# Shaping an antibody interface on a Turicibacter DUF739 protein

The target, a DUF739 family protein from an unclassified Turicibacter, possibly one domain of it: MNKNKLKGKIVECGFTYKKMANFLGVSETTFTAKINGKTKFSIDEAKELSSRLCLNEDEILKIFFDKKLAKTQ

The starting antibody Fv, heavy-chain and light-chain variable domains: VH: QVQLQQSGAELVKPGASVKLSCKASGYTFTDYDMQWVKQRPGQGLEWIGEIDPEEGVINYNQKFKGKATLTVDTSSSTAYMQLSSLTSEDSAVYYCANDRVAIDYWGQGTTLTVSS VL: DVVMTQTPLSLPVSLGDQASISCRSSQSDLPFDPALLIHWYLQKPGQSPKLLIYKGSKRASGVPDRFSGSGSGTDFTLKISRVEAEDLGVYFCSQEHGSLLTFGGGTKLEIK

The predicted pose of the binder on its target:
Amino acid sequence: MNKNKLKGKIVECGFTYKKMANFLGVSETTFTAKINGKTKFSIDEAKELSSRLCLNEDEILKIFFDKKLAKTQ
Amino acid sequence: QVQLQQSGAELVKPGASVKLSCKASGYTFTDYDMQWVKQRPGQGLEWIGEIDPEEGVINYNQKFKGKATLTVDTSSSTAYMQLSSLTSEDSAVYYCANDRVAIDYWGQGTTLTVSS
Amino acid sequence: DVVMTQTPLSLPVSLGDQASISCRSSQSDLPFDPALLIHWYLQKPGQSPKLLIYKGSKRASGVPDRFSGSGSGTDFTLKISRVEAEDLGVYFCSQEHGSLLTFGGGTKLEIK
Repeated sequence: MNKNKLKGKIVECGFTYKKMANFLGVSETTFTAKINGKTKFSIDEAKELSSRLCLNEDEILKIFFDKKLAKTQ
Repeated sequence: QVQLQQSGAELVKPGASVKLSCKASGYTFTDYDMQWVKQRPGQGLEWIGEIDPEEGVINYNQKFKGKATLTVDTSSSTAYMQLSSLTSEDSAVYYCANDRVAIDYWGQGTTLTVSS
Repeated sequence: DVVMTQTPLSLPVSLGDQASISCRSSQSDLPFDPALLIHWYLQKPGQSPKLLIYKGSKRASGVPDRFSGSGSGTDFTLKISRVEAEDLGVYFCSQEHGSLLTFGGGTKLEIK
């Protein structure tokens, strides 16, 4: 997961970590652990974030799949 | 048990300003954004903007930049919207609403009449 | 600049009828799952709007299962399987686009 691109997108869209945590139904502490790469976002969480942040297909691949999919695609 | 109690109806002159209030109870005020929505008589809903009551982040509909100013007082769990340079186009019912995943609980609305 | 177009503007029904209300988004760059950003509200006469359906298909607390939401891409639908008198009023859809929010123009559900 490219955490710096994801963090940049959250700020660009005008959201706070609290708002993003509310969207996912998790605590702000849990969201902070996920955004910092300490724990992973689930597939459903990645879908929610991708829609809320208006990510296109390329951005989704670069942010959530860069370790595996970005190198093979 | 969530309640958003809005201030009473206002009758004002063109060119004046007005400050509308929205007092929250039944939840932790800083947990959710406060939304503001305009509804003219017989017309649809227009989103004005939102404010994060903890961090103070504000997002406006571009149409309302310079018209509306959103603030909060966390000590009284009250959100405010000031409308400036009033015209007859500003005559409407104004709602506050909290926002968790979507806009959820709405205040009763405040009717603003700009006399002309 | 997203516009939500609701149809019809007025929907006369008899009690017990099925009702269907449509919203179309002008958004050109579709998000991954557009339905997650779509919410539906009911404003009964003389009342504030109330959340009815969120994230395209999830019913808000206390909303009967005769209400359902569906749709994909730019086209979204609210259905009422059997209209009751308490369902009468104006229905609004909304779409989130980042931190921005746009409402549809409304559909008045009324008795024939």

The site has two main parts. The heavy-chain loops face target Gly14, Thr16, Lys18, Lys19 and Asn22, while the light-chain loops mostly face a helix bearing target Lys47, Glu48, Ser51 and Arg52. Numbering runs sequentially along each chain, not by an antibody scheme.

All structures and effects on binding here are computational predictions, not measurements. Each variant is compared with the reference, the best design so far.

## 1. Heavy-chain T30P

Heavy-chain Thr30, in CDR-H1, hydrogen-bonds to target Lys18 through its backbone. With proline, predicted binding is about the same. The bond survives, which suggests that it does not depend on the threonine side chain.

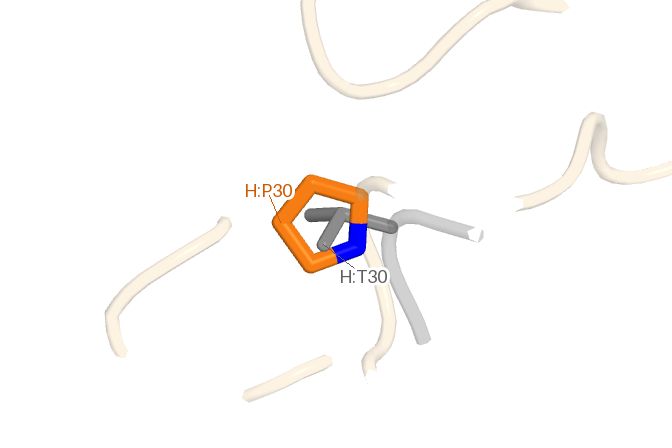
Heavy-chain T30P, with the old side chain gray and the new one orange; target residues, blue in these close-ups, are too distant to appear here. Only one of the repeated predictions is pictured each time, with dashes for its possible hydrogen bonds; a bond that most other predictions lack is treated as absent in the text.

## 2. Light-chain G98L

Light-chain Gly98, in CDR-L3, only grazes target Cys13, Phe15, Arg52 and Cys54. The variant is a comparable predicted binder and is not kept. Leucine packs against target Cys13, Leu53 and Cys54, but heavy-chain contacts with target Gly14, Thr16 and Arg52 disappear. Gains and losses may cancel.

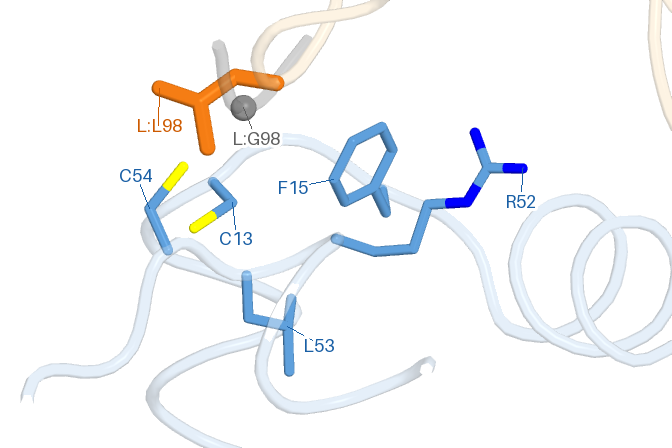
Light-chain G98L with target Cys13, Phe15, Arg52, Leu53 and Cys54.

## 3. Heavy-chain D31G / light-chain L37W

Heavy-chain Asp31 makes a backbone hydrogen bond to target Asn22, and light-chain Leu37 rests against target Ser51 and Arg52. This is a far poorer predicted binder, with no reliably placed complex. Tryptophan may crowd the helix, or glycine may loosen CDR-H1; the pair cannot tell us which.

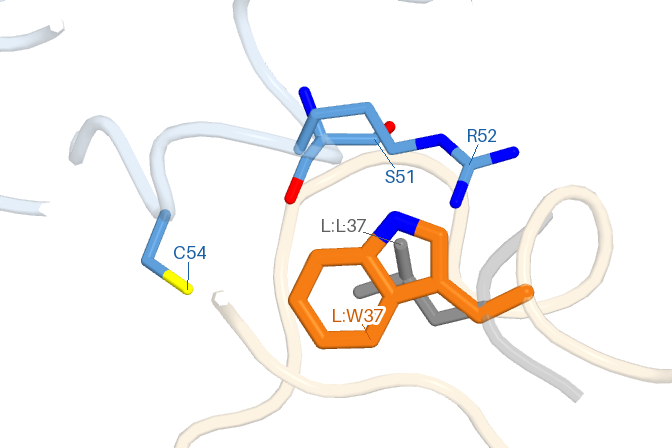
Light-chain L37W with target Ser51, Arg52 and Cys54.

## 4. Heavy-chain A102G / light-chain D33P

Heavy-chain Ala102 has no steady target contact, while the backbone of light-chain Asp33 hydrogen-bonds to target Ser51. Together the edits give a much poorer predicted binder whose position on the target is uncertain. Both alter backbone flexibility, so either could disturb its loop.

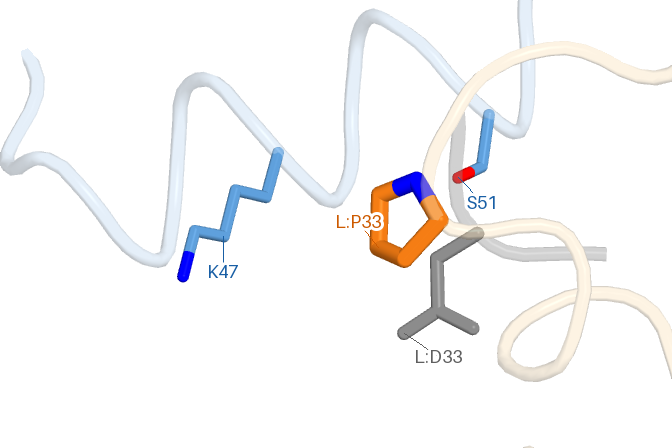
Light-chain D33P with target Lys47 and Ser51.

## 5. Light-chain D33P

Here light-chain Asp33, the backbone partner of target Ser51, changes alone. The result is again a far poorer predicted binder with no dependable pose, so this edit is damaging by itself. Proline lacks an amide hydrogen and restricts the backbone, which probably disrupts how CDR-L1 meets the helix.

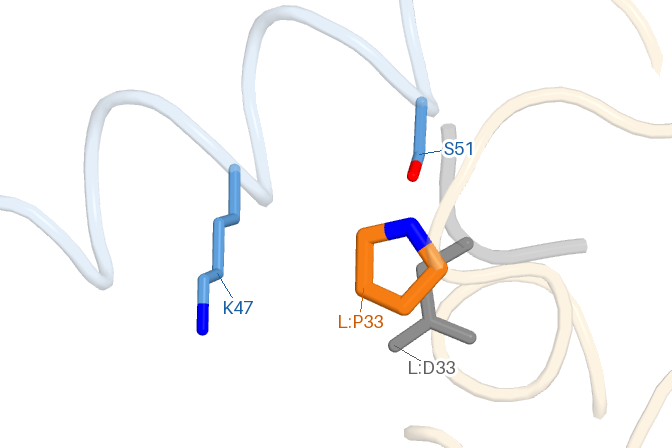
Light-chain D33P beside target Lys47 and Ser51.

## 6. Light-chain F32Y

Light-chain Phe32 lies against target Lys47 and Ile60. Tyrosine leaves predicted binding essentially unchanged, and the reference stays. The new ring retains Lys47 but loses Ile60, so the added hydroxyl seems to offer no net benefit.

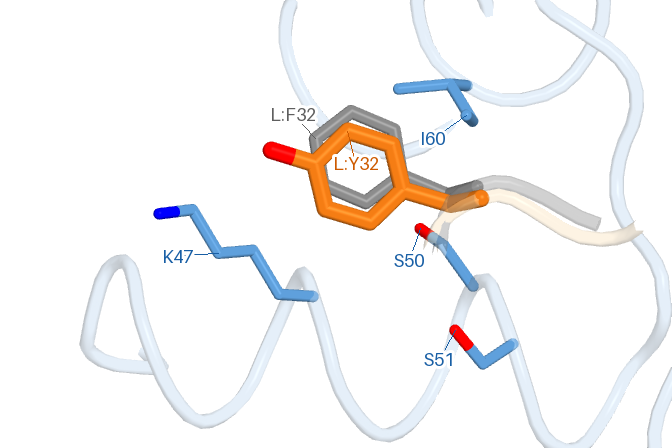
Light-chain F32Y with target Lys47, Ser50, Ser51 and Ile60.

## 7. Heavy-chain E55S / R100F

Heavy-chain Glu55 packs against target Thr16, close to the like-charged target Glu28. Heavy-chain Arg100 brushes target Asn22 and Phe23. The variant is a poorer predicted binder. Serine scarcely reaches Thr16, phenylalanine finds no steady partner, and backbone bonds to target Arg52 and Cys13 are lost elsewhere. Any relief of repulsion is apparently outweighed.

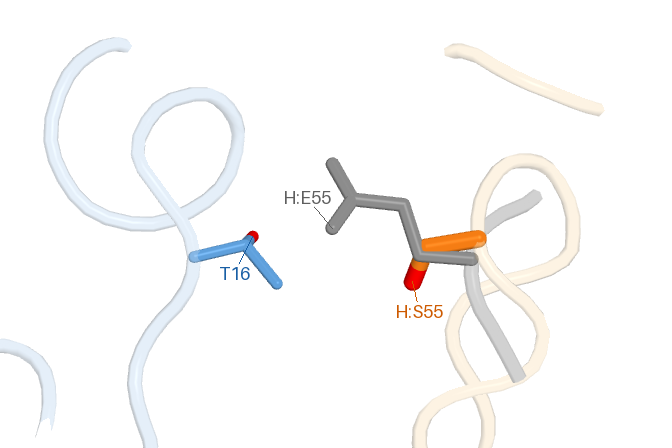
Heavy-chain E55S with target Thr16.

## 8. Heavy-chain D52L

Heavy-chain Asp52, in CDR-H2, packs against and hydrogen-bonds to target Thr16, and forms a salt bridge with target Lys18. Leucine gives an equivalent predicted binder and is not adopted. It keeps the Thr16 packing, while heavy-chain Asp31 takes over the bridge to Lys18. That handover may make the charge at position 52 dispensable.

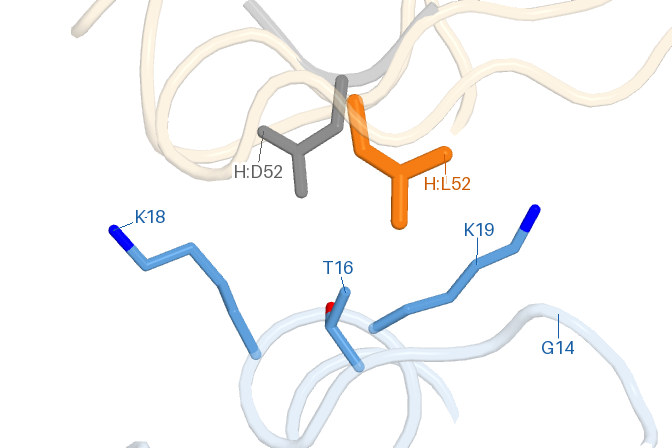
Heavy-chain D52L with target Gly14, Thr16, Lys18 and Lys19.

## 9. Heavy-chain R100Q

Heavy-chain Arg100, in CDR-H3, touches target Asn22 and Phe23 only lightly. Glutamine makes a poorer predicted binder, without a trustworthy pose. Such faint contacts do not explain the loss, though arginine might support the loop's shape or charge balance.

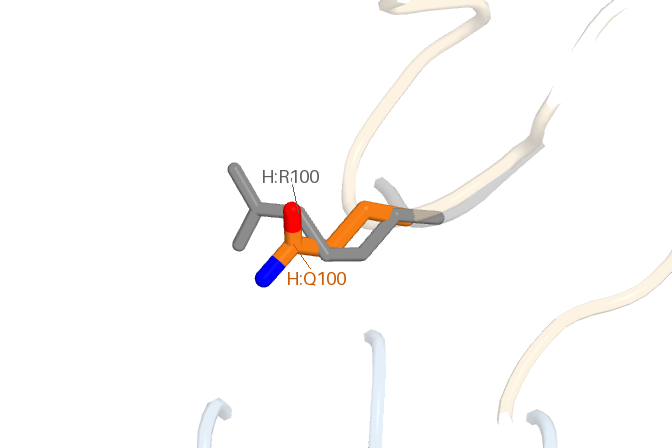
Heavy-chain R100Q, with no target residue near enough to draw.

## 10. Heavy-chain D52M

This edit again replaces heavy-chain Asp52, the partner of target Thr16 and Lys18. The variant is a better predicted binder and becomes the reference. Methionine packs against target Phe15 as well as Thr16, heavy-chain Asp31 again bridges to Lys18, and heavy-chain Arg100 settles against target Asn22. Since leucine gives no gain, methionine's longer, flexible side chain probably matters more than hydrophobicity alone.

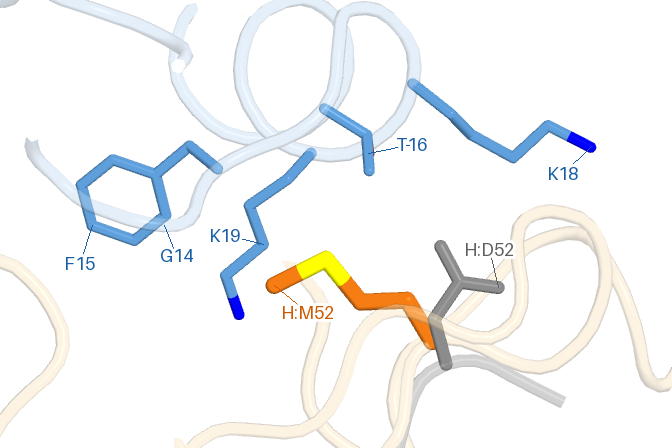
Heavy-chain D52M with target Gly14, Phe15, Thr16, Lys18 and Lys19.

## 11. Heavy-chain V57A / N59S

Heavy-chain Val57 rests on target Thr16, and heavy-chain Asn59 hydrogen-bonds to the backbone of target Gly14. Shortening both yields a much poorer predicted binder. Neither new residue holds a steady contact, and packing on target Phe15, Glu48 and Ser51 is lost elsewhere. The pair may help seat the whole Fv, although their contributions are not separated.

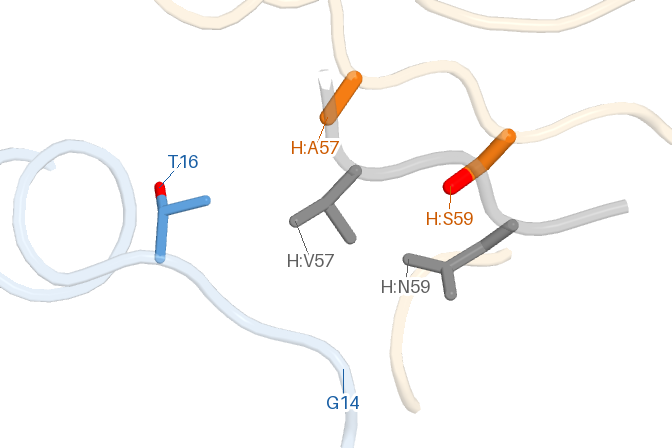
Heavy-chain V57A/N59S with target Gly14 and Thr16.

## 12. Heavy-chain D33T / light-chain E96N

Heavy-chain Asp33 packs against target Lys19 and forms a salt bridge with it; light-chain Glu96 bridges to target Arg52. The variant is a better predicted binder, and both edits are carried forward. Thr33 only grazes Lys19, while Asn96 hydrogen-bonds to Arg52. Heavy-chain Met52 shifts from target Phe15 to Lys19, and heavy-chain Asp99 loses its bridge to that lysine. Burying charge is costly, so neutral polar groups may fit better, but neither edit can be credited alone.

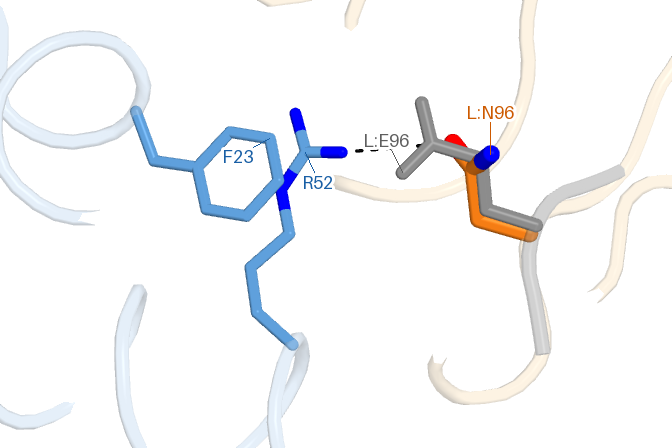
Light-chain E96N with target Phe23 and Arg52.

## 13. Light-chain G98N

Light-chain Gly98 sits in faint contact with target Phe15, Arg52 and Cys54. With asparagine, the design is a far poorer predicted binder and has no convincing pose. Leucine is tolerated in variant 2, so size alone is an unlikely cause. A polar amide may suit this largely nonpolar spot badly, or the intervening edits may have changed the fit.

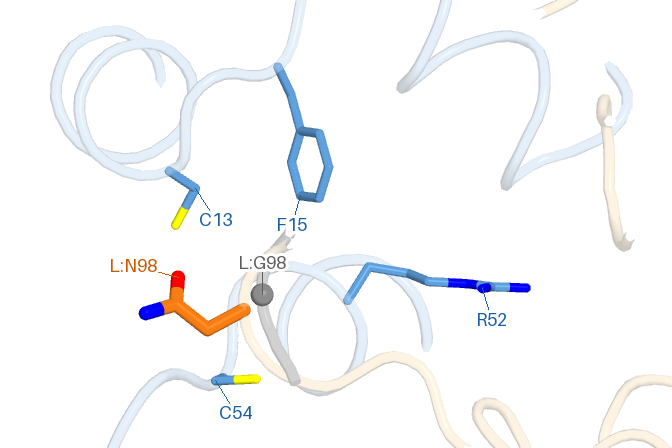
Light-chain G98N with target Cys13, Phe15, Arg52 and Cys54.

## 14. Light-chain F32P / H97R

Light-chain Phe32 contacts target Lys47 and Ile60, and light-chain His97 leans on target Cys54. This combination is a better predicted binder and becomes the reference. Pro32 packs against target Ser50, Ser51 and Ile60, whereas Arg97 hardly touches Cys54. Heavy-chain Met52 regains target Phe15 and heavy-chain Asp99 regains target Lys19, although some hydrogen bonds to target Thr16 and Arg52 go. Proline may fit CDR-L1 more snugly to the helix, but its effect is not isolated.

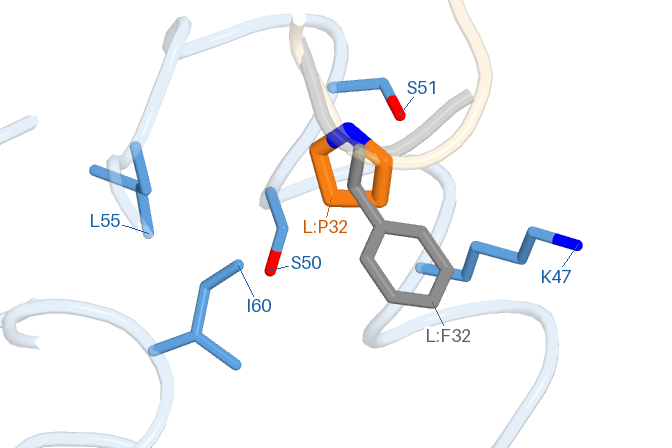
Light-chain F32P with target Lys47, Ser50, Ser51, Leu55 and Ile60.

## 15. Heavy-chain E50D / light-chain D33N

Heavy-chain Glu50 forms a salt bridge with target Lys19. Light-chain Asp33 packs against target Lys47 and bonds through its backbone to target Ser51. These chemically modest edits produce a far poorer predicted binder. Asp50 has no steady contact, probably because it is too short, and Asn33 keeps the backbone bond but loses Lys47. Either change could be responsible.

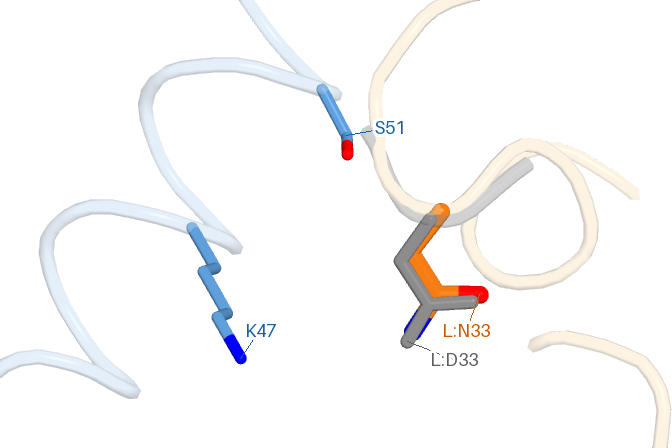
Light-chain D33N with target Lys47 and Ser51.

## 16. Heavy-chain N59I / light-chain G98N

Heavy-chain Asn59 packs against target Gly14 and hydrogen-bonds to its backbone, while light-chain Gly98 now makes a backbone bond to target Arg52. The variant is a much poorer predicted binder, with no reliable placement. Isoleucine cannot form a side-chain hydrogen bond, but G98N is damaging alone in variant 13 and may account for the loss.

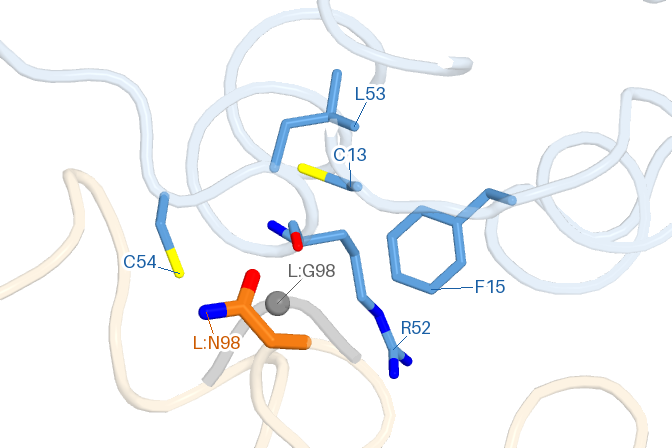
Light-chain G98N with target Cys13, Phe15, Arg52, Leu53 and Cys54.

## The final design and what the target wants

The best design is variant 14, combining heavy-chain D33T/D52M with light-chain F32P/E96N/H97R. It is a far better predicted binder than the start, with a confidently modelled interface.

Its sequences: VH: QVQLQQSGAELVKPGASVKLSCKASGYTFTDYTMQWVKQRPGQGLEWIGEIMPEEGVINYNQKFKGKATLTVDTSSSTAYMQLSSLTSEDSAVYYCANDRVAIDYWGQGTTLTVSS VL: DVVMTQTPLSLPVSLGDQASISCRSSQSDLPPDPALLIHWYLQKPGQSPKLLIYKGSKRASGVPDRFSGSGSGTDFTLKISRVEAEDLGVYFCSQNRGSLLTFGGGTKLEIK

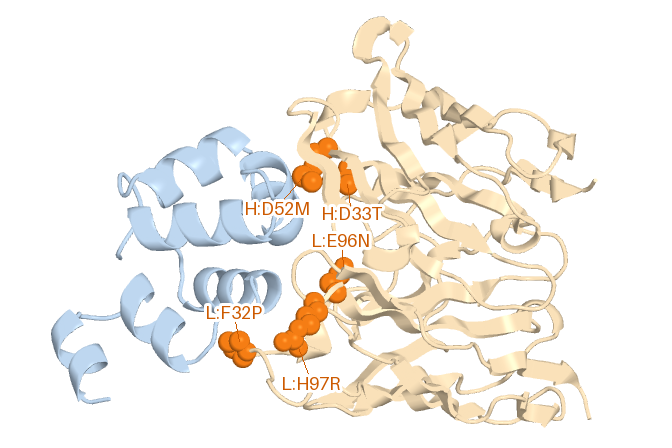
The final complex, with the target pale blue, the binder pale orange and the side chains that differ from the start as orange spheres.

On the heavy-chain side, the predictions favor a flexible hydrophobic residue at position 52, where methionine covers target Phe15, Thr16 and Lys19; this is the only gain traced to a single edit. Acidic residues surround it, with Glu50 and Asp99 pairing with target Lys19, and Asp31 and Glu54 with target Lys18. Val57 and Asn59 hold the target loop around Gly14, and Arg100 lies against target Asn22.

On the light-chain side, they favor compact nonpolar packing along the target helix from Pro31, Pro32, Leu36 and Leu37, with Asp33 bonding through its backbone to target Ser51 and Lys55 pairing with target Glu48. Near target Arg52, they favor keeping Gly98. Not every salt bridge is needed, since neutral residues at heavy-chain 33 and light-chain 96 are preferred as a pair.

The predictions argue against proline at light-chain 33, asparagine at light-chain 98, glutamine at heavy-chain 100, and shortening heavy-chain 57 and 59 together. Shortening heavy-chain Glu50 and enlarging light-chain Leu37 also look risky, though each is tested only alongside another edit.